Substitutions in a minibinder against amidophosphoribosyltransferase

The target is amidophosphoribosyltransferase from Burkholderiales, possibly a single domain of it.

Target sequence: MICGSCLREPPAFDATVAAVDYAIPLDQLVLQLKFGARLALAPWFARRIRDAVLARPGLPLPDLLCPVPLGPARLVERGFNQALEIARPLAAALGVACHPALALRTLDTRAQSGVAPDARARNVRDAFAVADPDLVEGRHVGLVDDVMTSGHTLGELAATLKRFGAARVTNFVFARTPPHP

Starting minibinder: MKRLAEYSPEEFRRSLAQFRRVFLDLLFDPEAGPAFFLGMFGPASSAEERKRRGLEFLDEFLAFFREEYRRAAAQ

Folding the sequences together gives this model.
Amino acid sequence: MICGSCLREPPAFDATVAAVDYAIPLDQLVLQLKFGARLALAPWFARRIRDAVLARPGLPLPDLLCPVPLGPARLVERGFNQALEIARPLAAALGVACHPALALRTLDTRAQSGVAPDARARNVRDAFAVADPDLVEGRHVGLVDDVMTSGHTLGELAATLKRFGAARVTNFVFARTPPHP
Amino acid sequence: MKRLAEYSPEEFRRSLAQFRRVFLDLLFDPEAGPAFFLGMFGPASSAEERKRRGLEFLDEFLAFFREEYRRAAAQ
């Protein structure tokens, strides 16, 4: 049987490092950690990811880290970007730069202009924009997030970075949905 | 995410082992542990009480999920 995933282009990111599998019953703990003392736990999340990086000695390290940007509605609701709070101590632990605003969520008006009468514009939709393309060209970019499920968000961001000339994109997450053994 | 009944016995054992490792590492972390405990269980009178109550919860939680898996796998 051929599934839709098997026929689509591979995701634009090159590798993913995850500290844990997002599976029952750990999923319940992850949810509690997101609502409790979230700022106090960010360095702990970063240490778990650092340990996962250290467990992979052949993994090339990124030149810089970029947190997955939070949309404005969620930023107002939460008051902070969890991915950024993880990325800061992780960058320090890996000895690389953190660029908090390298990627931004595209405003609705910019996304809607891409859907204008031009059929080609309608088929090219960017969920993200790159604020400083010079930081991306020829570079290995590390994307940071707390959880990766389908990989769709990270895949779209990686594709945008590759369009701006990123040489390599690696995801760094605390939890990912495990592949079937 | 798949349902508990869909886990093989090996997948379930690995998932519980992972939960135990993560919970213990968090509970005993000197910086994250107190905040985690407070948010999940409320205040404790001492670090010793926090760790003791956390370990009791962990044992009960693991036992609960082992039984839930046994029931789900029997169906």
């Amino acid at each position: 049987m051929i599934c839709g995933s098997c026929l689509r282009e591979p995701p634009a990111f090159d590798a993913t490092v995850a500290a844990v599998d997002y599976a029952i019953p750990l999923d319940q703990l992850v949810l509690q950690l997101k609502f409790g003392a979230r700022l106090a736990l960010a360095p702990w999340f970063a240490r778990r990811i650092r340990d996962a990086v250290l467990a992979r000695p052949g993994l090339p390290l990124p030149d810089l880290l970029c947190p997955v940007p939070l949309g404005p509605a969620r930023l107002v609701e939460r008051g902070f970007n969890q991915a950024l709070e993880i990325a800061r101590p992780l960058a320090a632990a890996l000895g690389v730069a953190c660029h908090p605003a390298l990627a931004l969520r595209t405003l609705d008006t910019r996304a809607q202009s891409g859907v204008a009468p031009d059929a080609r514009a309608r088929n090219v939709r960017d969920a993200f924009a790159v604020a400083d393309p010079d930081l991306v060209e020829g570079r290995h970019v590390g994307l940071v997030d707390d959880v990766m499920t389908s990989g769709h968000t990270l895949g779209e961001l990686a594709a945008t970075l590759k369009r701006f000339g990123a040489a390599r994109v690696t995801n760094f997450v605390f939890a990912r949905t495990p592949p079937h053994p | 995410m798949k349902r508990l009944a869909e886990y093989s016995p090996e997948e379930f054992r690995r998932s519980l082992a992972q939960f135990r490792r993560v919970f213990l590492d968090l509970l005993f972390d000197p910086e994250a542990g107190p905040a985690f405990f407070l948010g999940m269980f409320g205040p404790a009178s001492s670090a010793e009480e926090r760790k003791r109550r956390g370990l009791e919860f962990l044992d009960e939680f693991l036992a609960f999920f082992r039984e839930e898996y046994r029931r789900a796998a029997a169906q």

All structures here are computed rather than measured, so read every effect on binding as a prediction.

The D25S, E31F, F65Y mutant should bind the target about as well as the starting design, which remains the current lead. Binder Ser25 keeps a hydrogen bond to target Trp44 and replaces the salt bridge to Arg48 with a hydrogen bond. Phe31 gives up the salt bridge to target Arg47, while Tyr65 stays against Ile24 and Pro25 but loses Gln28. Those salt bridges may be dispensable, although gains and losses could be cancelling.

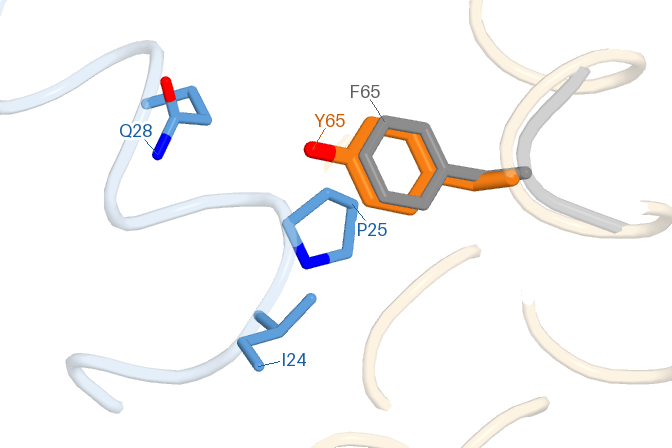
F65Y beside target Ile24, Pro25 and Gln28, with the old side chain gray, the new one orange and target residues blue. The close-ups each come from a single predicted structure, whose polar contacts are dashed; only those that persist from model to model count as bonds in the text.

The K2M, D25N variant's affinity is estimated to be higher than that of the current lead, and both substitutions are carried forward. Binder Asn25, in helix 1, hydrogen-bonds to target Trp44 and Arg48, showing that a neutral amide can engage both partners of the old aspartate. Met2, like the lysine before it, only grazes target Ile24. The contacts do not reveal which substitution supplies the gain.

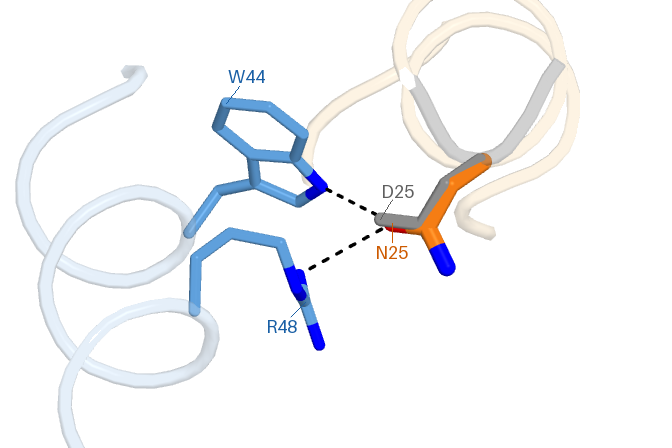
D25N with target Trp44 and Arg48.

Judged against the current lead, Q18Y with M40Y is predicted to weaken binding greatly. No reliable pose emerges, so we can only consider what is removed. Binder Gln18 lay against target Val20, Asp21 and Leu26 and hydrogen-bonded to the Asp21 backbone, while Met40 touched Gln32. A rigid tyrosine may fit poorly in the glutamine's place, but either substitution could be responsible.

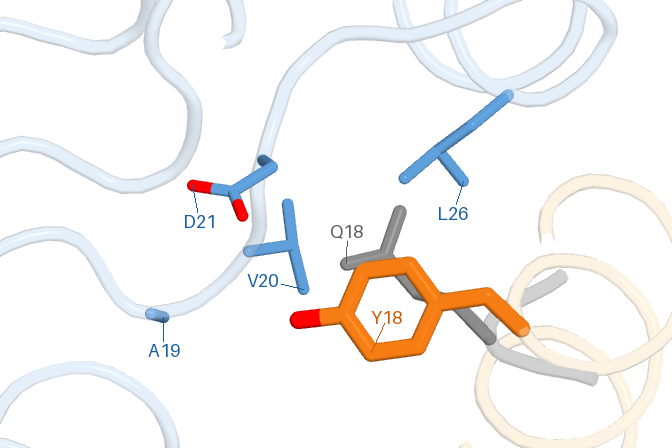
Q18Y with target Ala19, Val20, Asp21 and Leu26.

Predicted affinity for the M2L, D29P variant drops sharply, again without a dependable pose. Binder Met2 had little contact to lose, whereas Asp29, in the loop after helix 1, rested on target Trp44 and paired with Arg47. Proline removes that charge and restricts the backbone, making it the likelier, though unproven, cause.

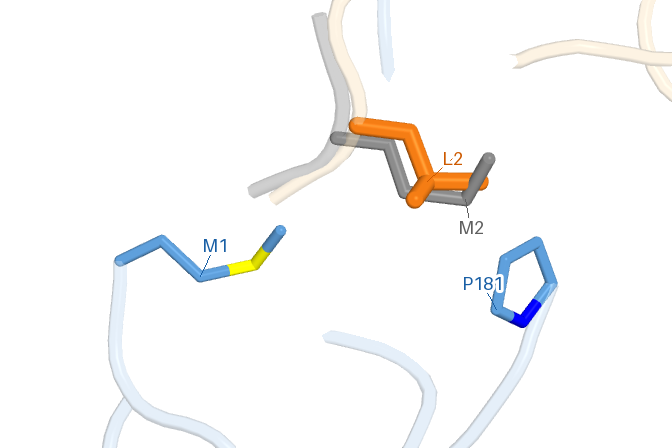
M2L, with the variant overlaid on the earlier design's pose, near target Met1 and Pro181.

The F65W mutant should bind the target more tightly than the current lead, and it takes over that role. Binder Trp65, in helix 3, covers target Ile24 and Pro25 as the phenylalanine did, and binder Met2 now reaches target His180. Because this is a lone substitution, it earns the credit. The broader indole ring plausibly buries more of the same nonpolar surface.

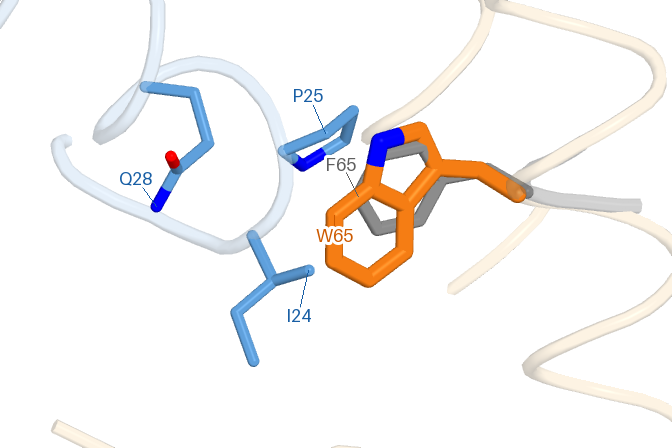
F65W with target Ile24, Pro25 and Gln28.

The V22W, E31W variant's affinity is estimated to be far lower than that of the current lead, and its pose is uncertain. Binder Val22 sat against target Leu26 and Trp44, where a tryptophan may simply be too large. Glu31 also loses the charge that paired with target Arg47, but the earlier variant containing E31F tolerated that, so suspicion falls mainly on position 22.

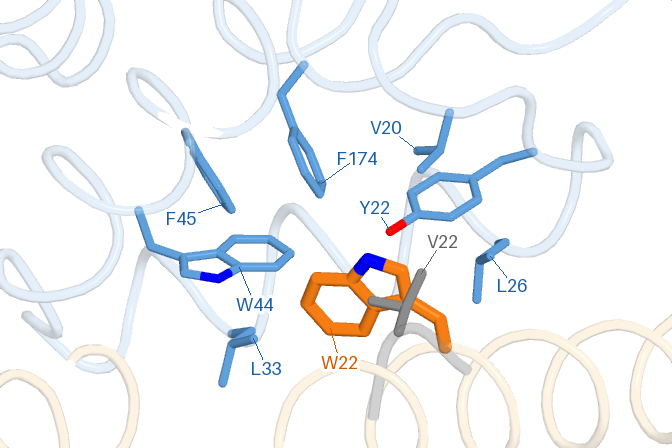
V22W among target residues including Leu26, Leu33, Trp44 and Phe45.

Judged against the current lead, M40F makes little difference to predicted binding and is not adopted. Binder Phe40, in helix 2, keeps the methionine's contact with target Gln32 and adds Leu29. An aromatic ring evidently fits here, but an extra contact need not bring extra affinity.

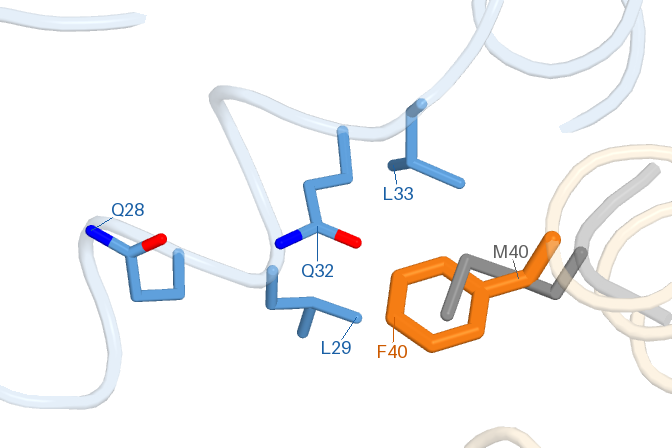
M40F with target Gln28, Leu29, Gln32 and Leu33.

Predicted affinity for the L26M, M40F, F61Q variant goes up, and it becomes the current lead. Binder Met26 keeps target Leu41 and Trp44 but releases Leu33, Phe40 again spans Leu29 and Gln32, and Gln61 gives up the old ring's contact with Pro25. Meanwhile binder Gln18 picks up target Leu26, Trp65 picks up Gln28, and Met1 loses contacts. Since M40F alone was neutral, the gain appears to need at least one of the other substitutions, perhaps through a subtle repacking.

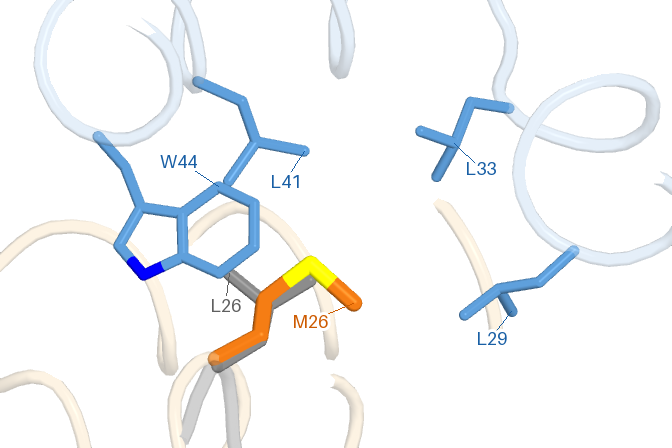
L26M with target Leu29, Leu33, Leu41 and Trp44.

The S15F, E31N mutant should bind the target much more weakly than the current lead. Binder Ser15 hydrogen-bonded to the backbone of target Ile24. Phenylalanine cannot do this and instead lies against Asp21, Tyr22 and Ala23. The pose shifts: binder Tyr7 loses Ala23 and its own hydrogen bond to Ile24, and Leu16 leaves Pro25. Asn31 also lets go of target Arg47, but the pattern suggests that a bulky ring has displaced a close polar anchor.

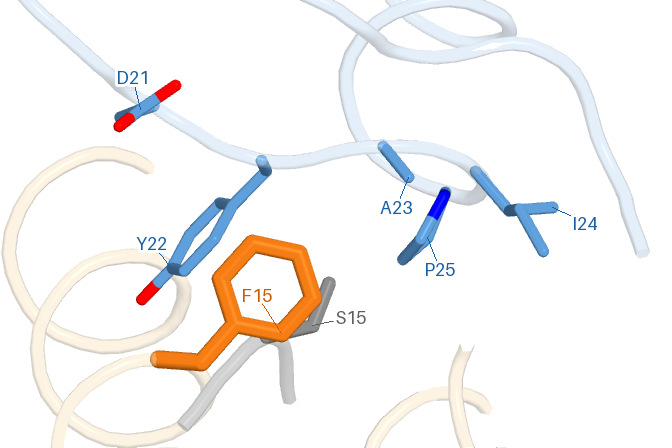
S15F beside the target stretch from Asp21 to Pro25.

The F40G variant's affinity is estimated to be lower than that of the current lead. Without a side chain, binder position 40 loses target Leu29 and Gln32, and binder Met26 and Phe36 both lose Leu41. New contacts from binder Met1 do not compensate. As methionine and phenylalanine performed alike, this site probably needs nonpolar bulk more than a ring. Glycine may also loosen the helix.

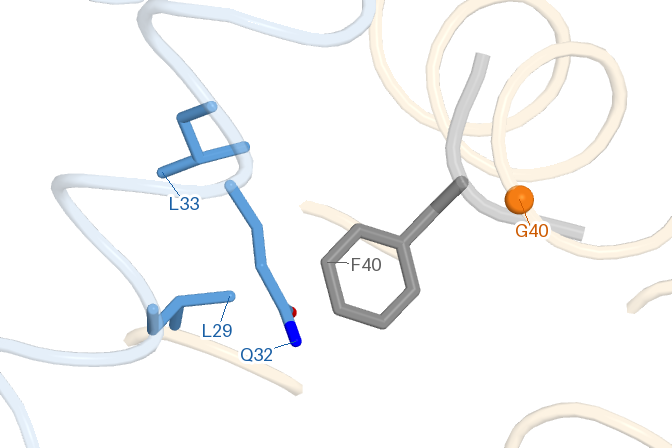
F40G with target Leu29, Gln32 and Leu33.

Judged against the current lead, L16E, Q18T and D29N together bring a large predicted loss of binding, with no trustworthy pose. Binder Glu16 puts a charge where leucine covered target Pro25. Thr18 may be too short to reach the target Asp21 backbone, and Asn29 cannot form a salt bridge with Arg47. Each is a plausible liability, and this variant cannot separate them.

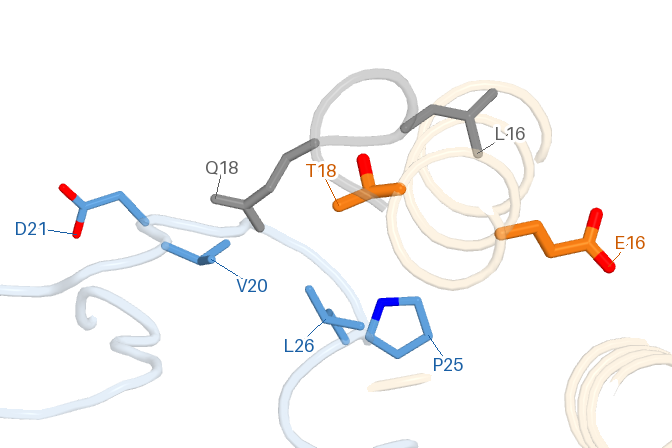
Q18T and L16E with target Val20, Asp21, Pro25 and Leu26.

Predicted affinity for the F19Y, E31M variant falls steeply. Binder Tyr19 touches target Pro25, Leu26 and Leu29 just as phenylalanine did, but binder Phe40 loses Leu29, and Met31 only brushes target Arg47. The surviving contacts may hide a cost, since burying a hydroxyl among nonpolar side chains is unfavorable without a hydrogen-bond partner. A contribution from E31M cannot be excluded.

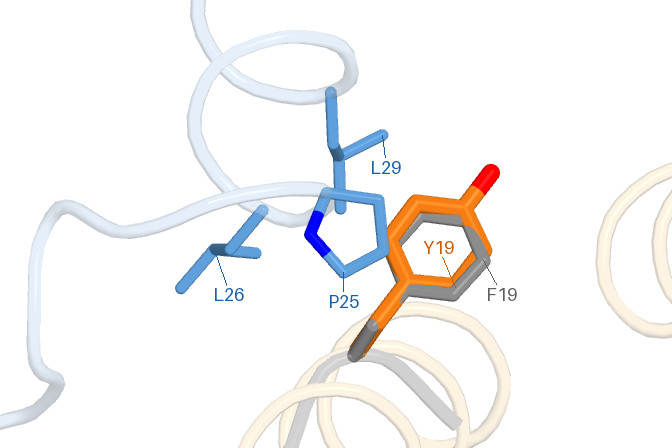
F19Y with target Pro25, Leu26 and Leu29.

The F23Q, E31D, A35L mutant should bind the target less tightly than the current lead. Binder Gln23 still meets target Leu29, but offers it a polar group in place of a ring. The shorter Asp31 hardly reaches target Arg47, despite keeping the charge. Leu35 gains target Ala40 and Leu41 while binder Phe36 loses Leu41, so the added bulk may merely displace a neighbor.

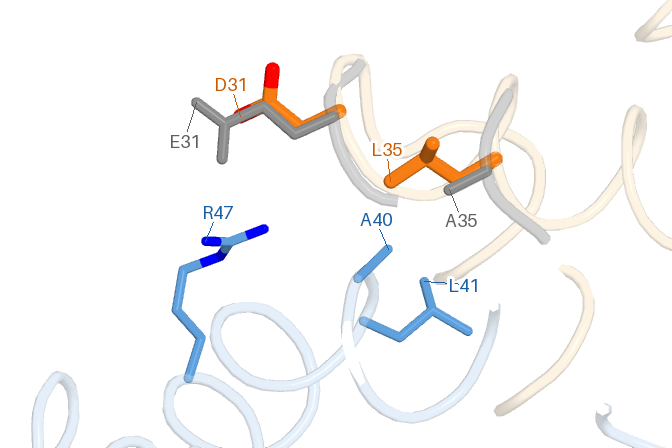
A35L and E31D with target Ala40, Leu41 and Arg47.

The Q18D, F19L variant's affinity is estimated to be far below that of the current lead. Binder Asp18 loses the glutamine's backbone hydrogen bond and sets a negative charge near target Asp21, where repulsion is likely. Leu19 keeps the phenylalanine's partners with a smaller side chain. Elsewhere, binder Phe36 and Phe40 lose target Leu29 and Met26 loses Leu41. Repulsion and poorer filling could both contribute.

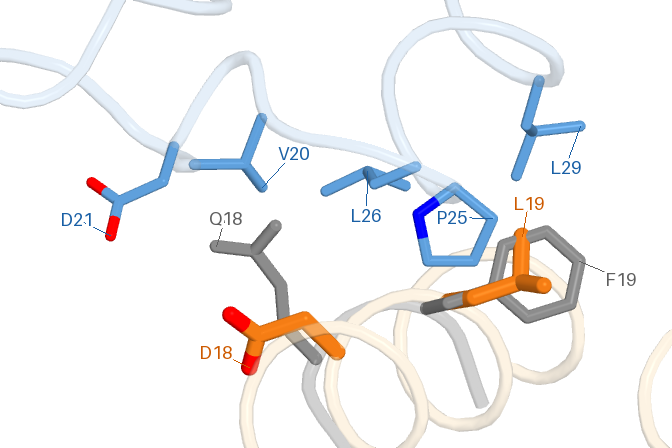
F19L and Q18D with target Val20, Asp21, Pro25, Leu26 and Leu29.

Judged against the current lead, R50Y is expected to diminish binding severely. Neither residue at binder position 50, in helix 3, makes a lasting contact with the target, so direct interactions do not explain this. Binder Met26 does lose target Leu41, and Phe36 and Phe40 lose Leu29. Perhaps the arginine helps hold the binder's own helices in position.

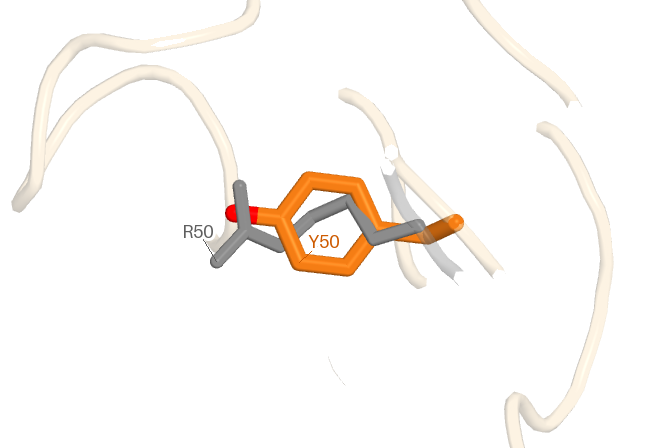
R50Y, with no target residue near enough to be drawn.

Predicted affinity for the L4A variant stays about the same, and the current lead is retained. Binder Ala4, in the N-terminal loop, largely withdraws from target Ile24, while binder Phe12 gains contact with it and Gln18 loses target Leu26. The leucine seems dispensable, possibly because other side chains cover Ile24.

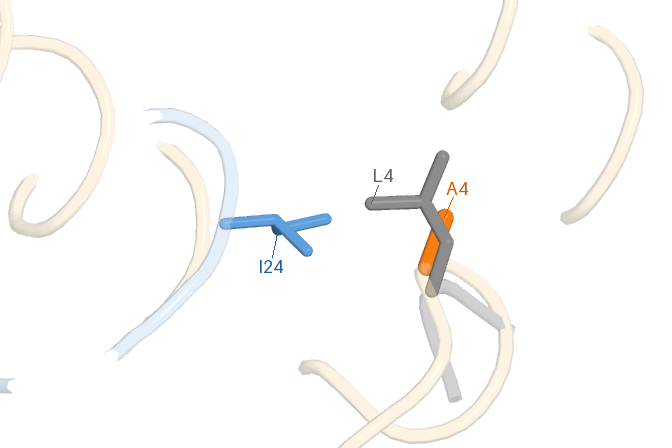
L4A with target Ile24.

The A32M mutant should bind the target more weakly than the current lead. Binder Met32, in helix 2, keeps the alanine's contact with target Trp44 and extends to Leu41. However, binder Met26 loses Leu41 and Phe36 loses Leu29. The longer side chain appears to crowd a region that was already well filled.

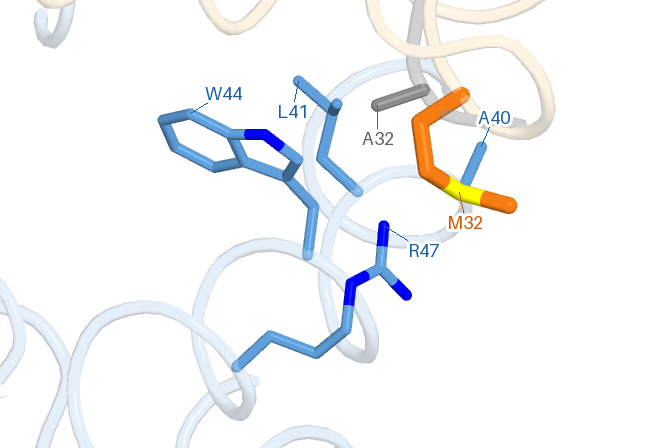
A32M with target Ala40, Leu41, Trp44 and Arg47.

The M2K, F36L variant's affinity is estimated to be much lower than that of the current lead. Binder Phe36 spanned target Leu29, Leu33 and Leu41, whereas Leu36 only skims Leu33. Binder Met26 also trades Leu41 for Leu33. Lys2 remains at the fringe, so losing the ring is the likelier cause, although this reversion undoes part of an earlier favorable pair.

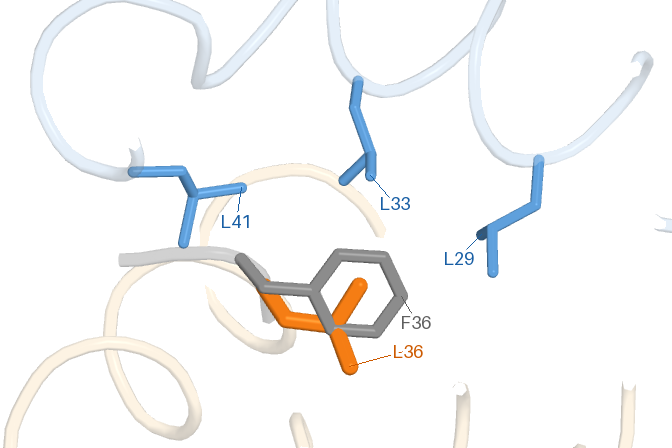
F36L with target Leu29, Leu33 and Leu41.

The best design overall carries K2M, D25N, L26M, M40F, F61Q and F65W. It has a confidently modeled interface and is predicted to bind far better than the starting design.

Final sequence: MMRLAEYSPEEFRRSLAQFRRVFLNMLFDPEAGPAFFLGFFGPASSAEERKRRGLEFLDEQLAFWREEYRRAAAQ

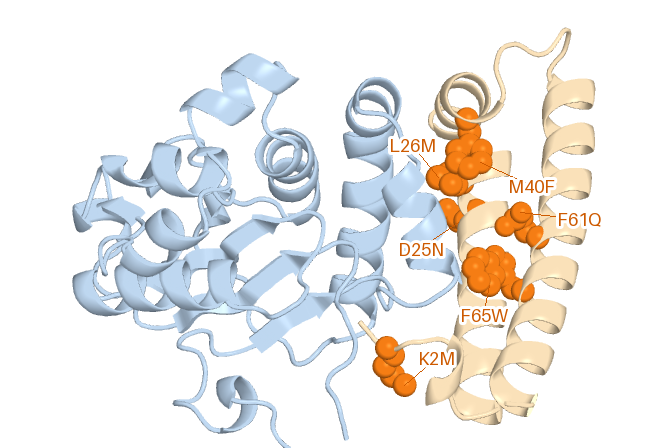
The final complex, with the target pale blue, the binder pale orange and side chains that differ from the start as orange spheres.

The predictions favor a binder that closely covers the target's nonpolar surface around Pro25, Leu26, Leu29, Leu33, Leu41 and Trp44. That means phenylalanines at binder positions 19, 23 and 36, a substantial nonpolar side chain at 40, methionine at 26 and leucine at 16. Tryptophan is favored at 65, over target Ile24 and Pro25, while small residues appear to suit positions 22 and 32.

Around this core, the favored polar groups are binder Tyr7 and Ser15 for the target Ile24 backbone, Gln18 for the Asp21 backbone, Asn25 for Trp44 and Arg48, and Asp29 for Arg47. Glu31 also pairs with Arg47, though its necessity is unclear, and positions 4 and 61 seem more forgiving. Many of these preferences rest on combined substitutions and remain tentative.

The models argue against extra bulk at binder positions 15, 22 and 32, polar groups in the nonpolar core, negative charge beside target Asp21, and shrinking the side chains at 36 or 40. They also favor keeping binder Arg50, even though it lies away from the target.